How does an antibody take hold of a surface where acids, bases and aromatic rings lie side by side? A charge that suits one spot may be repelled at the next, and a buried polar group needs a partner to replace the water it loses. That was the problem posed by our target, an RNA-binding protein from the Terrabacteria group, or possibly one domain of it. Every structure and binding effect I describe was computed, and none was measured.

Here is the target: MYLNNEPFQRVKAQTKKIELRLYDEKRQLLKENDFIEFTNRTTLEKITVQIIRLHRYTNFEELYKYFDKISIGYDESDTAHYQDMEQYYSMEEQEKYGVIGIEIELICERANT

And here is the starting antibody Fv: VH: QVQLVQSGAEMKKPGSSVKVSCKASGGTSDYYRIDWVRQAPGQGLEWMGGIDAFTGVAKYAEKFQGRLTITADRATNTAYMELSSLRFEDTAIYYCARSDTETGFPGYFDYWGQGTLVTVSS VL: DIVMTQSPLSLPVTPGEPASISCRSNQSRPPGLGDDYLNWYLQRPGQSPQVLIYFASNRYPGVPDRFSGSGSGTDFTLKISRVEAEDVGVYYCMQGYYQIFTFGPGTKVDIK

Folding the sequences together gives this model.
């Protein structure tokens, strides 16, 4: 799976613990304990995470009620608002598919090899 | 390598419609968006609208709302634009452009079609 | 309405010399977005546009390193450190926010 550079760095730093996606046909195949290889869209660097838990919601407005802003990828200086996700996924897309918070844990990275 | 191949040039009369196709090939992902960008003779690039080929959700520039329809067929990896009520000023080269939607809205185009000349004359 | 401007609109150059193109937008980066979605395209004569720079400063794979992008927010610059004959064409900036794209007017780069 691809990540934009900033979210990628925050997963690597272990501050971002929840990846946010549409609950589309590809994400419907995800299972707890599966491994995901993230690729940075800009640098092509790779990291591997394990899925700890899957959190399904109707839209990001509902999802944002249950997670602190740091865990979903904001920093301390940010003001988090669920409408920020409309840059990535329109409200029409969220209504069509629903959304998923993918709770992840960085494993001992392949970068040490 | 991703390739975008568009349908051939069109000669149209004012008041008619044109439908241009854009077939994507060589990609490994089902997650892409096709946008339509036109260029009138001697003019710059103008974004018209686009469609997420996976979700089927289209977005239109306000200028074209009501006379532009963009569709996609996932089975054939082909996107279409249809522009109705053609005017002389709709004479342009119409490009399709692709972007990756794996992380949602991509913000830039990585591949372009060869362009389709549409000439509107009486 | 979103307004994008480029300066200059026409840029005659001598091969081997540097060139610089500015792009300005009246629309700033959305809150919570970590990158400026400001991109640069080159359209060579008779060709389709091609991406040079994405997200303000990232060179697309295969683009020569004489091209560099910089800037943030509403003000951006494309630089060519040493212009070559193949760099002739029209350079467009493009902004992509809220599922909508907007092109700048273009800068025609041509040999003196």
């Amino acid at each position: 799976m691809y990540l934009n550079n900033e979210p990628f760095q925050r997963v690597k730093a272990q501050t971002k613990k929840i990846e946010l996606r549409l609950y589309d046909e590809k994400r419907q195949l995800l299972k707890e304990n599966d491994f995901i290889e993230f690729t940075n869209r800009t640098t092509l660097e790779k990291i591997t995470v394990q899925i700890i838990r899957l959190h399904r919601y109707t839209n990001f407005e509902e999802l944002y009620k249950y997670f602190d802003k740091i865990s979903i990828g904001y920093d301390e200086s940010d003001t988090a608002h669920y409408q920020d996700m409309e840059q990535y996924y329109s409200m029409e897309e969220q209504e069509k598919y629903g959304v998923i918070g993918i709770e992840i844990e960085l494993i001992c990275e392949r970068a040490n090899t | 390598q991703v390739q975008l191949v568009q349908s051939g040039a069109e000669m149209k009369k004012p008041g008619s419609s044109v439908k241009v196709s854009c077939k994507a090939s060589g990609g490994t992902s089902d997650y892409y968006r096709i946008d339509w960008v036109r260029q009138a003779p001697g003019q710059g690039l103008e974004w018209m609208g686009g469609i997420d080929a996976f979700t089927g959700v289209a977005k239109y520039a306000e200028k074209f709302q009501g006379r532009l329809t963009i569709t996609a067929d996932r089975a054939t990896n082909t996107a279409y634009m249809e522009l109705s009520s053609l005017r002389f000023e709709d004479t342009a080269i119409y490009y399709c452009a692709r972007s990756d939607t794996e992380t949602g809205f991509p913000g830039y185009f990585d591949y372009w079609g060869q362009g389709t000349l549409v000439t509107v004359s009486s | 309405d979103i307004v994008m401007t480029q300066s200059p609109l026409s840029l005659p150059v001598t091969p081997g010399e540097p060139a610089s193109i500015s792009c300005r937008s009246n629309q700033s980066r959305p809150p919570g977005l970590g990158d400026d979605y400001l991109n640069w395209y080159l359209q060579r004569p008779g060709q389709s546009p091609q991406v040079l720079i994405y997200f303000a400063s990232n060179r697309y794979p295969g683009v020569p390193d004489r091209f560099s992008g910089s800037g943030s927010g509403t003000d951006f610059t494309l630089k060519i450190s040493r212009v070559e004959a193949e760099d002739v064409g029209v350079y467009y900036c493009m902004q992509g926010y809220y599922q909508i794209f907007t092109f700048g007017p273009g800068t025609k780069v041509d040999i003196k």

Numbering runs sequentially along each chain rather than following an antibody scheme. I will label antibody residues heavy-chain or light-chain; unlabelled residues belong to the target. A script chose the mutations, and each variant was built on, and compared with, the best design up to that point, the current lead.

## Variant 1: heavy-chain position 102

With heavy-chain p.Glu102Met applied, binding to the target was predicted to be greatly reduced. The glutamate, in CDR-H3, had formed salt bridges with Lys26 and Arg27, rested against Tyr2, and hydrogen-bonded to Arg21 through its backbone. The methionine variant could not be docked with confidence, so I cannot describe its contacts. Methionine has comparable reach but no charge, which suggests that this basic patch needed an acidic partner.

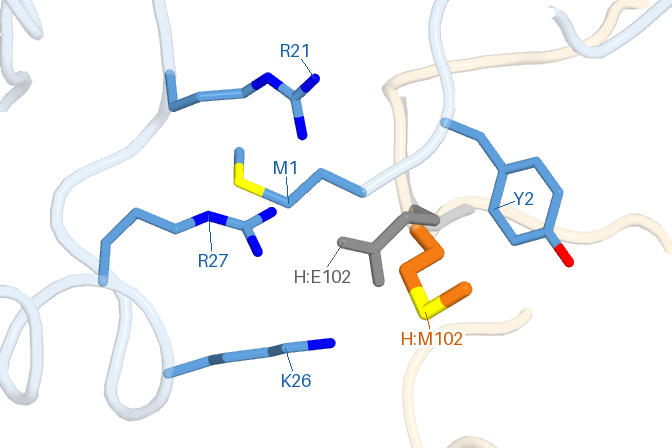
Heavy-chain p.Glu102Met with target Tyr2, Arg21, Lys26 and Arg27; in the close-ups, the old side chain is gray, the new one orange and the target's residues blue. Here and below, any dashes link polar atoms that lie close in one sampled model; a bond that most other predictions lack is treated as absent in the text.

## Variant 2: heavy-chain position 105

Predicted binding strength for the heavy-chain p.Phe105Leu variant was lower than for the current lead. This CDR-H3 phenylalanine had lain against Gln87 and Tyr88, with a backbone-to-backbone hydrogen bond to the latter. Leucine gave no trustworthy model of the complex. Evidently, keeping the position hydrophobic was not enough.

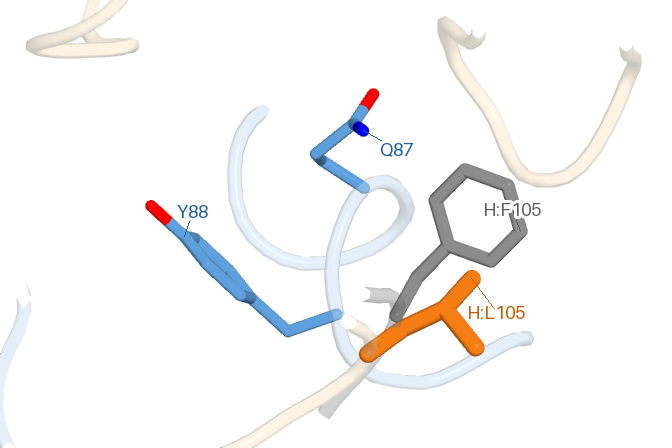
Heavy-chain p.Phe105Leu with target Gln87 and Tyr88.

## Variant 3: heavy-chain position 104

Modelled binding after heavy-chain p.Gly104Ile was much weaker. The glycine, also in CDR-H3, had only grazed Tyr88 and Tyr89, and with isoleucine the binding geometry was again uncertain. A branched side chain takes up room and restricts the backbone, and either could have unsettled the loop. The starting design remained the lead.

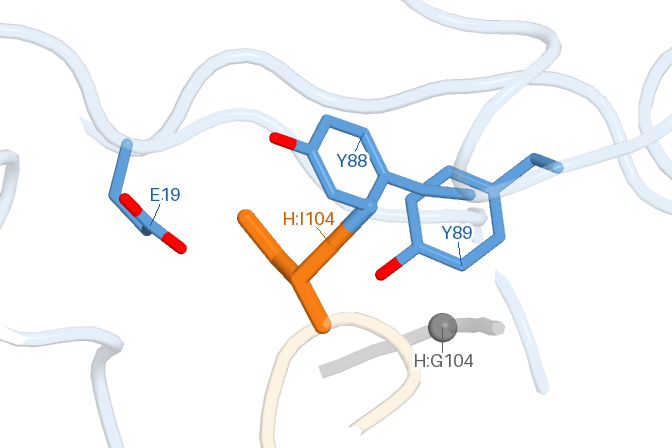
Heavy-chain p.Gly104Ile with target Glu19, Tyr88 and Tyr89.

## Variant 4: heavy-chain position 52

With heavy-chain p.Asp52Arg applied, binding was predicted to be enhanced. Consider the charges: this CDR-H2 aspartate had sat close to Glu93, acid facing acid. Arginine formed a salt bridge with that glutamate, lay along it and Tyr89, and hydrogen-bonded to the backbone of Tyr88. Turning repulsion into attraction probably explains much of the gain.

The surroundings adjusted too. The heavy-chain Phe54 backbone gained a hydrogen bond to Tyr97, and light-chain Gln99 bonded to the backbone at Glu86 and Tyr88. Meanwhile, Tyr88 lost its backbone bond with heavy-chain Phe105 and its contact with light-chain Leu33. This variant became the current lead.

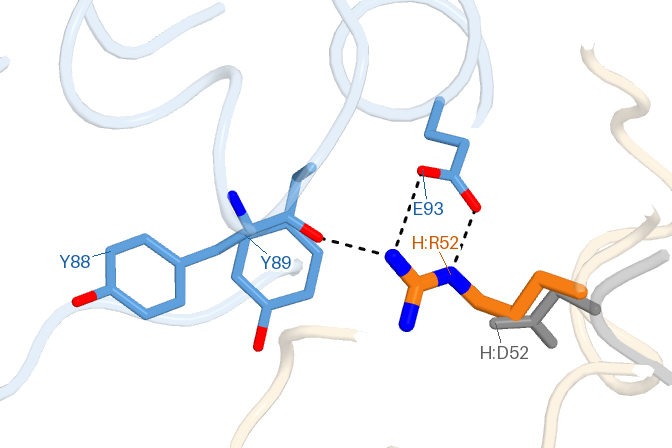
Heavy-chain p.Asp52Arg with target Tyr88, Tyr89 and Glu93.

## Variant 5: heavy-chain position 52

Computed binding strength for the heavy-chain p.Arg52Asn variant fell below that of the current lead. Asparagine still hydrogen-bonded to Glu93, but gave up the salt bridge and the contacts with Tyr88 and Tyr89. The heavy-chain Phe54 bond to Tyr97 also went, although heavy-chain Phe105 recovered its bond to Tyr88. I infer that arginine's charge and reach offered more than a short, neutral amide could, and arginine stayed.

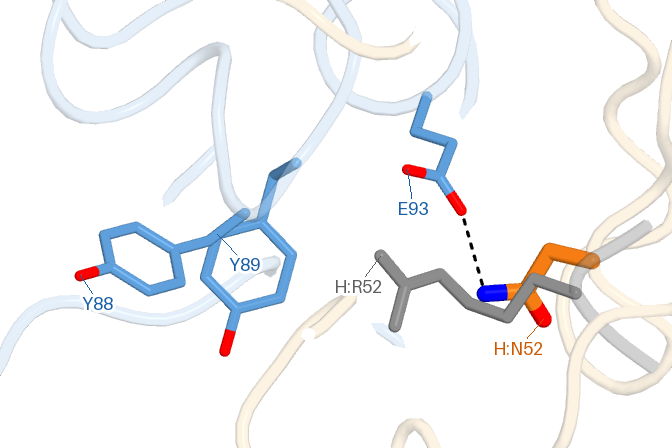
Heavy-chain p.Arg52Asn with target Tyr88, Tyr89 and Glu93.

## Variant 6: heavy-chain position 59

Predicted binding after heavy-chain p.Lys59Arg was about the same. Lysine and arginine alike merely brushed Ser90 from this CDR-H2 position. Exchanging one long cation for another apparently mattered little at the rim of the interface, and the lead kept its lysine.

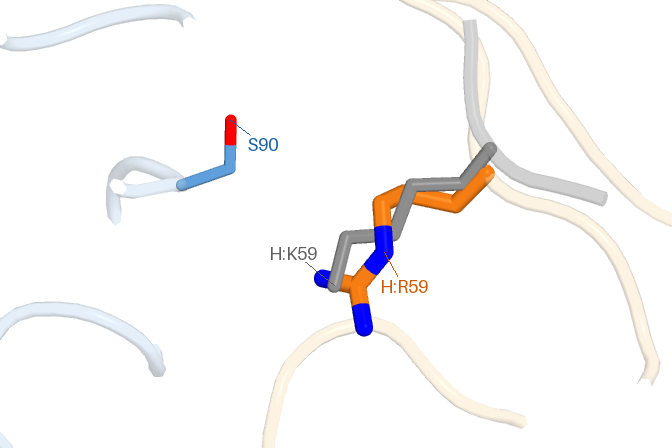
Heavy-chain p.Lys59Arg with target Ser90.

## Variant 7: heavy-chain position 105

With heavy-chain p.Phe105Asn applied, modelled binding was greatly enhanced. In the current lead, the phenylalanine was left leaning only on Tyr88. Asparagine kept that contact and added a hydrogen bond to Asn4. Nearby, Arg41 gained a bond from the heavy-chain Asp100 backbone and a contact with light-chain Phe55, while light-chain Gly96 lost its bond to Gln87 and light-chain Gln99 its bond to Tyr88.

Why might asparagine serve where leucine had not? An amide can pair with another amide, which neither leucine nor phenylalanine can do through its side chain. That is a plausible reading, though leucine was tried on an earlier lead. This mutation was carried forward alongside heavy-chain Arg52.

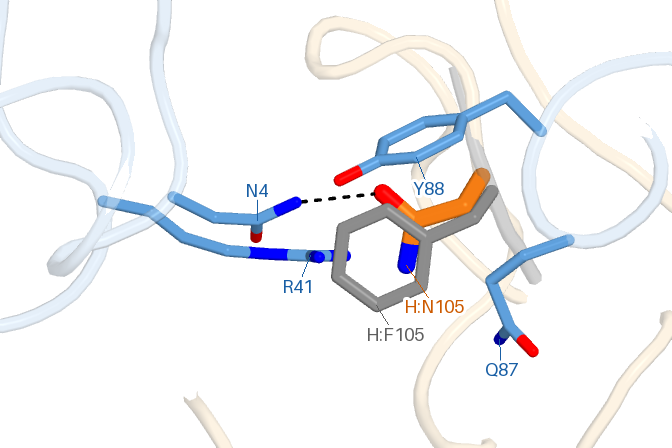
Heavy-chain p.Phe105Asn with target Asn4, Arg41, Gln87 and Tyr88.

## Variant 8: heavy-chain position 52

Expected binding strength for the heavy-chain p.Arg52Ile variant was far lower than for the current lead. Isoleucine scarcely reached Glu93 and replaced none of arginine's bonds. The damage extended into CDR-H3, where heavy-chain Asn105 lost its bond to Asn4 and heavy-chain Thr103 no longer nestled against Asn4 and Arg41. Taken with aspartate and asparagine, this suggests that removing the repulsion was only part of arginine's contribution.

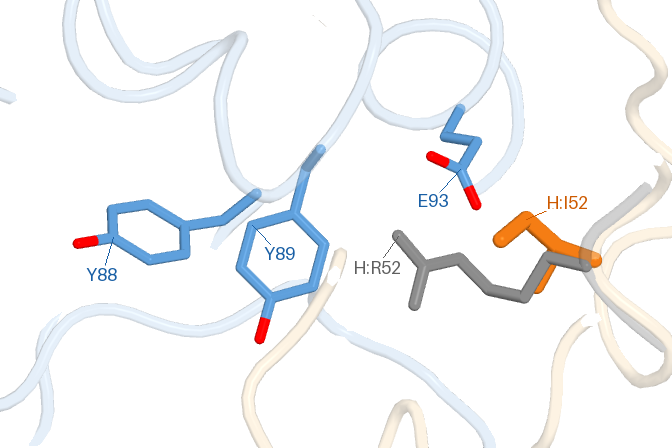
Heavy-chain p.Arg52Ile with target Tyr88, Tyr89 and Glu93.

## Variant 9: heavy-chain position 104

Computed binding after heavy-chain p.Gly104Ala was much weaker. Where glycine had skimmed Arg21, Tyr88 and Tyr89, alanine pressed against the tyrosines, and the light-chain Gly34 backbone gained a bond to Glu6. But heavy-chain Asn105 let go of Asn4, and Arg41 lost heavy-chain Asp100 and light-chain Phe55. Notice that these were the very contacts that had arrived with variant 7. A single methyl group seems to have been enough to disturb the loop.

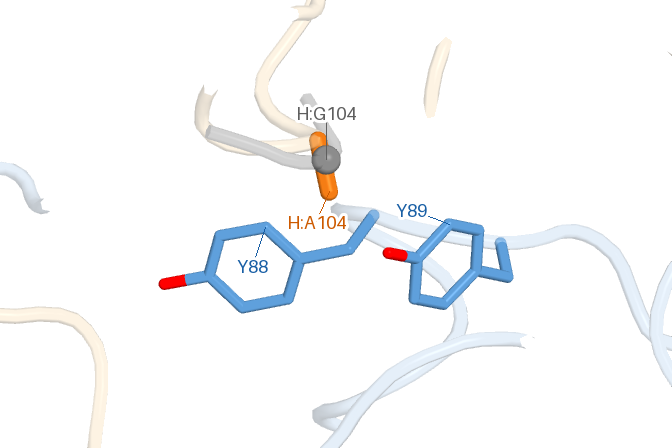
Heavy-chain p.Gly104Ala with target Tyr88 and Tyr89.

## Variant 10: heavy-chain position 104

With heavy-chain p.Gly104Tyr applied, binding was predicted to be sharply reduced. Tyrosine made interactions that glycine could not, hydrogen-bonding to Glu19 and settling against Tyr88. Yet heavy-chain Arg52 came away from Tyr89, heavy-chain Glu102 from Tyr2, and heavy-chain Asp100 lost its bond to Arg41. The ring presumably found room at its neighbours' expense, and the lead kept glycine.

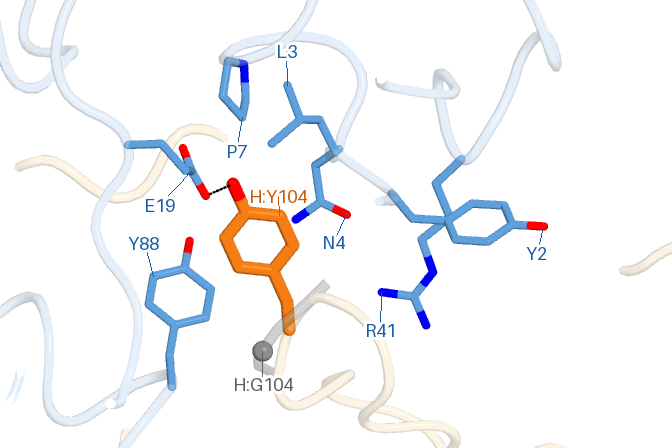
Heavy-chain p.Gly104Tyr with target residues including Asn4, Glu19, Arg41 and Tyr88.

## Variant 11: light-chain position 54

Modelled binding strength for the light-chain p.Tyr54Lys variant was lower than for the current lead. This framework tyrosine had made only glancing contact with Thr42. Lysine made no lasting contact with the target, while light-chain Gly96 regained its backbone bond to Gln87. These small changes do not really explain the decline, and the mutation was dropped.

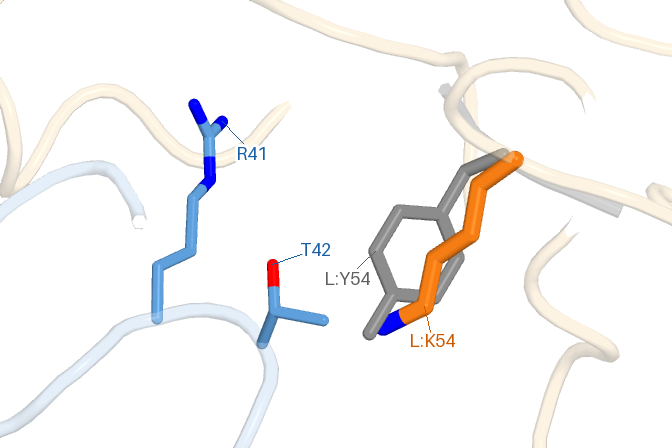
Light-chain p.Tyr54Lys with target Arg41 and Thr42.

## Variant 12: light-chain position 32

Predicted binding after light-chain p.Gly32Ile was stronger. This CDR-L1 glycine had had no stable contact with the target, whereas isoleucine tucked against Tyr74, Asp84 and Tyr88. A branched hydrocarbon suits aromatic surfaces, and here it probably covered a patch that had gone unused. Although heavy-chain Tyr31 lost its hydrogen bond to the Lys26 backbone, this variant became the current lead.

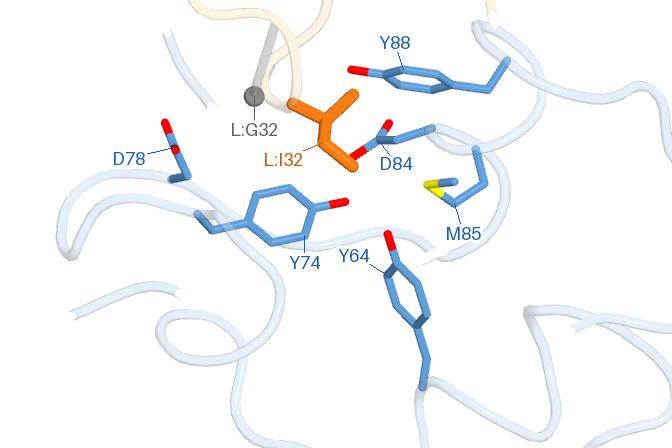
Light-chain p.Gly32Ile with target residues including Tyr74, Asp84 and Tyr88.

## Variant 13: heavy-chain position 31

With heavy-chain p.Tyr31Trp applied, computed binding was reduced. Both rings lay against Asp24 and Lys26 from this CDR-H1 position, but only tyrosine hydrogen-bonded to Asp24. Other contacts were reshuffled: heavy-chain Phe54 traded Leu22 and its bond to Tyr97 for Glu25, heavy-chain Arg52 left Tyr89, and light-chain Pro30 and Pro31 met Gln87 and Tyr74, respectively. The missing hydroxyl, the larger ring, or both may have been responsible. Tyrosine was retained.

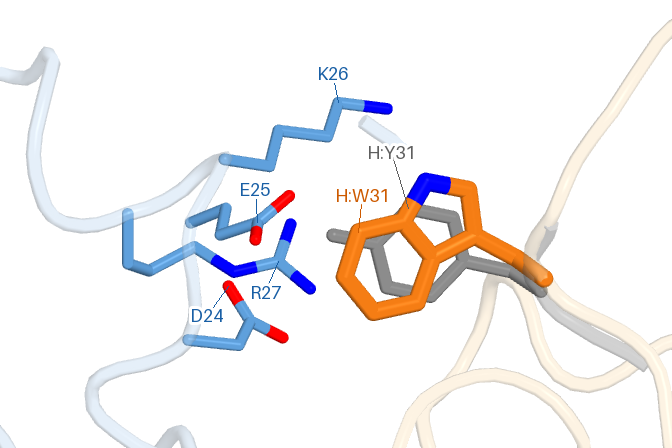
Heavy-chain p.Tyr31Trp with target Asp24, Glu25, Lys26 and Arg27.

## Variant 14: heavy-chain position 108

Expected binding strength for the heavy-chain p.Tyr108Val variant was far below that of the current lead. The tyrosine had only just reached Arg41, and valine had no steady contact at all. Elsewhere in CDR-H3, heavy-chain Gly104 and Pro106 engaged Arg41, while heavy-chain Glu102 lost Tyr2 and Arg21. Heavy-chain Arg52 also lost Tyr89. So faint a direct contact hardly accounts for the result; I suspect the ring had helped to hold the loop in shape.

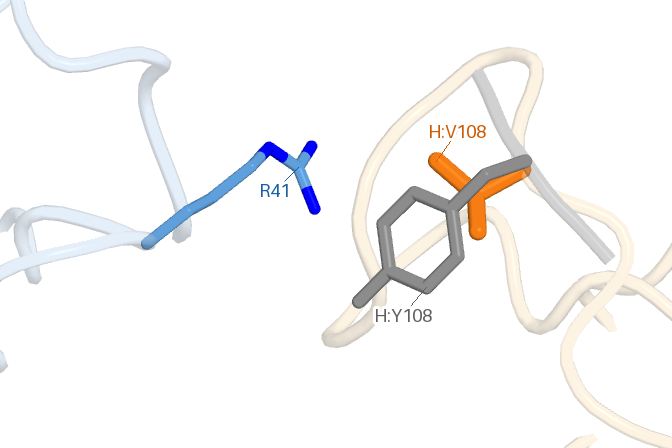
Heavy-chain p.Tyr108Val with target Arg41.

## Variant 15: heavy-chain position 104

Modelled binding after heavy-chain p.Gly104Phe was much weaker. Phenylalanine turned glycine's light touches on Arg21, Tyr88 and Tyr89 into close packing. However, heavy-chain Glu102 lost its contact with Tyr2 and its bond to Arg21, and heavy-chain Arg52 again left Tyr89. Small, branched and aromatic replacements had now all fared badly, suggesting that the loop needed either the space glycine leaves or the backbone angles it allows.

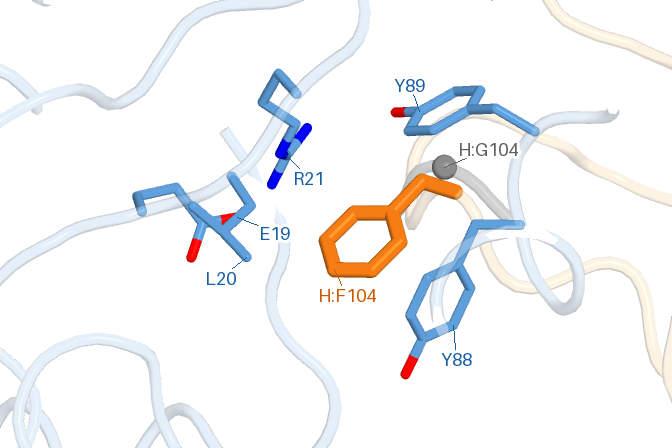
Heavy-chain p.Gly104Phe with target Glu19, Arg21, Tyr88 and Tyr89.

## What the target asked for

The best design overall was variant 12, carrying heavy-chain p.Asp52Arg and p.Phe105Asn with light-chain p.Gly32Ile. It was predicted to bind far better than the starting antibody, and its interface was modelled with confidence.

Here is its sequence: VH: QVQLVQSGAEMKKPGSSVKVSCKASGGTSDYYRIDWVRQAPGQGLEWMGGIRAFTGVAKYAEKFQGRLTITADRATNTAYMELSSLRFEDTAIYYCARSDTETGNPGYFDYWGQGTLVTVSS VL: DIVMTQSPLSLPVTPGEPASISCRSNQSRPPILGDDYLNWYLQRPGQSPQVLIYFASNRYPGVPDRFSGSGSGTDFTLKISRVEAEDVGVYYCMQGYYQIFTFGPGTKVDIK

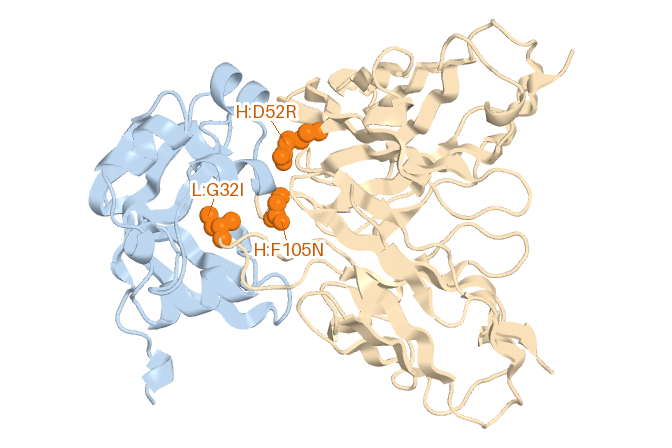
The whole final complex, with the target in pale blue, the antibody in pale orange and the side chains that differ from the start as orange spheres.

So what should you take away? The predictions favored matching each patch to its own chemistry. That meant a long cation at heavy-chain 52 for Glu93, an acid at heavy-chain 102 for Lys26, and a small amide at heavy-chain 105 for Asn4. They also favored a branched hydrophobe at light-chain 32 against Tyr74 and Tyr88, and tyrosine at heavy-chain 31, with its hydroxyl available to Asp24.

Other contacts supported the modelled interface but were never tested by mutation. Heavy-chain Phe54, Thr55 and Val57 together covered the region around Glu93 and Tyr97, heavy-chain Arg74 paired with Glu25, and heavy-chain Thr103 bonded to Arg41. Light-chain Tyr37 bonded to Asn4, while light-chain Tyr98 and Gln99 engaged Glu86 and Gln87.

The predictions argued against an acid facing Glu93, against hydrophobes in place of the paired charges, and against every side chain tried at heavy-chain 104, even those that added contacts of their own. They also favored keeping the tyrosines at heavy-chain 108 and light-chain 54. Like heavy-chain Gly104, these hardly touched the target, yet replacing them weakened predicted binding.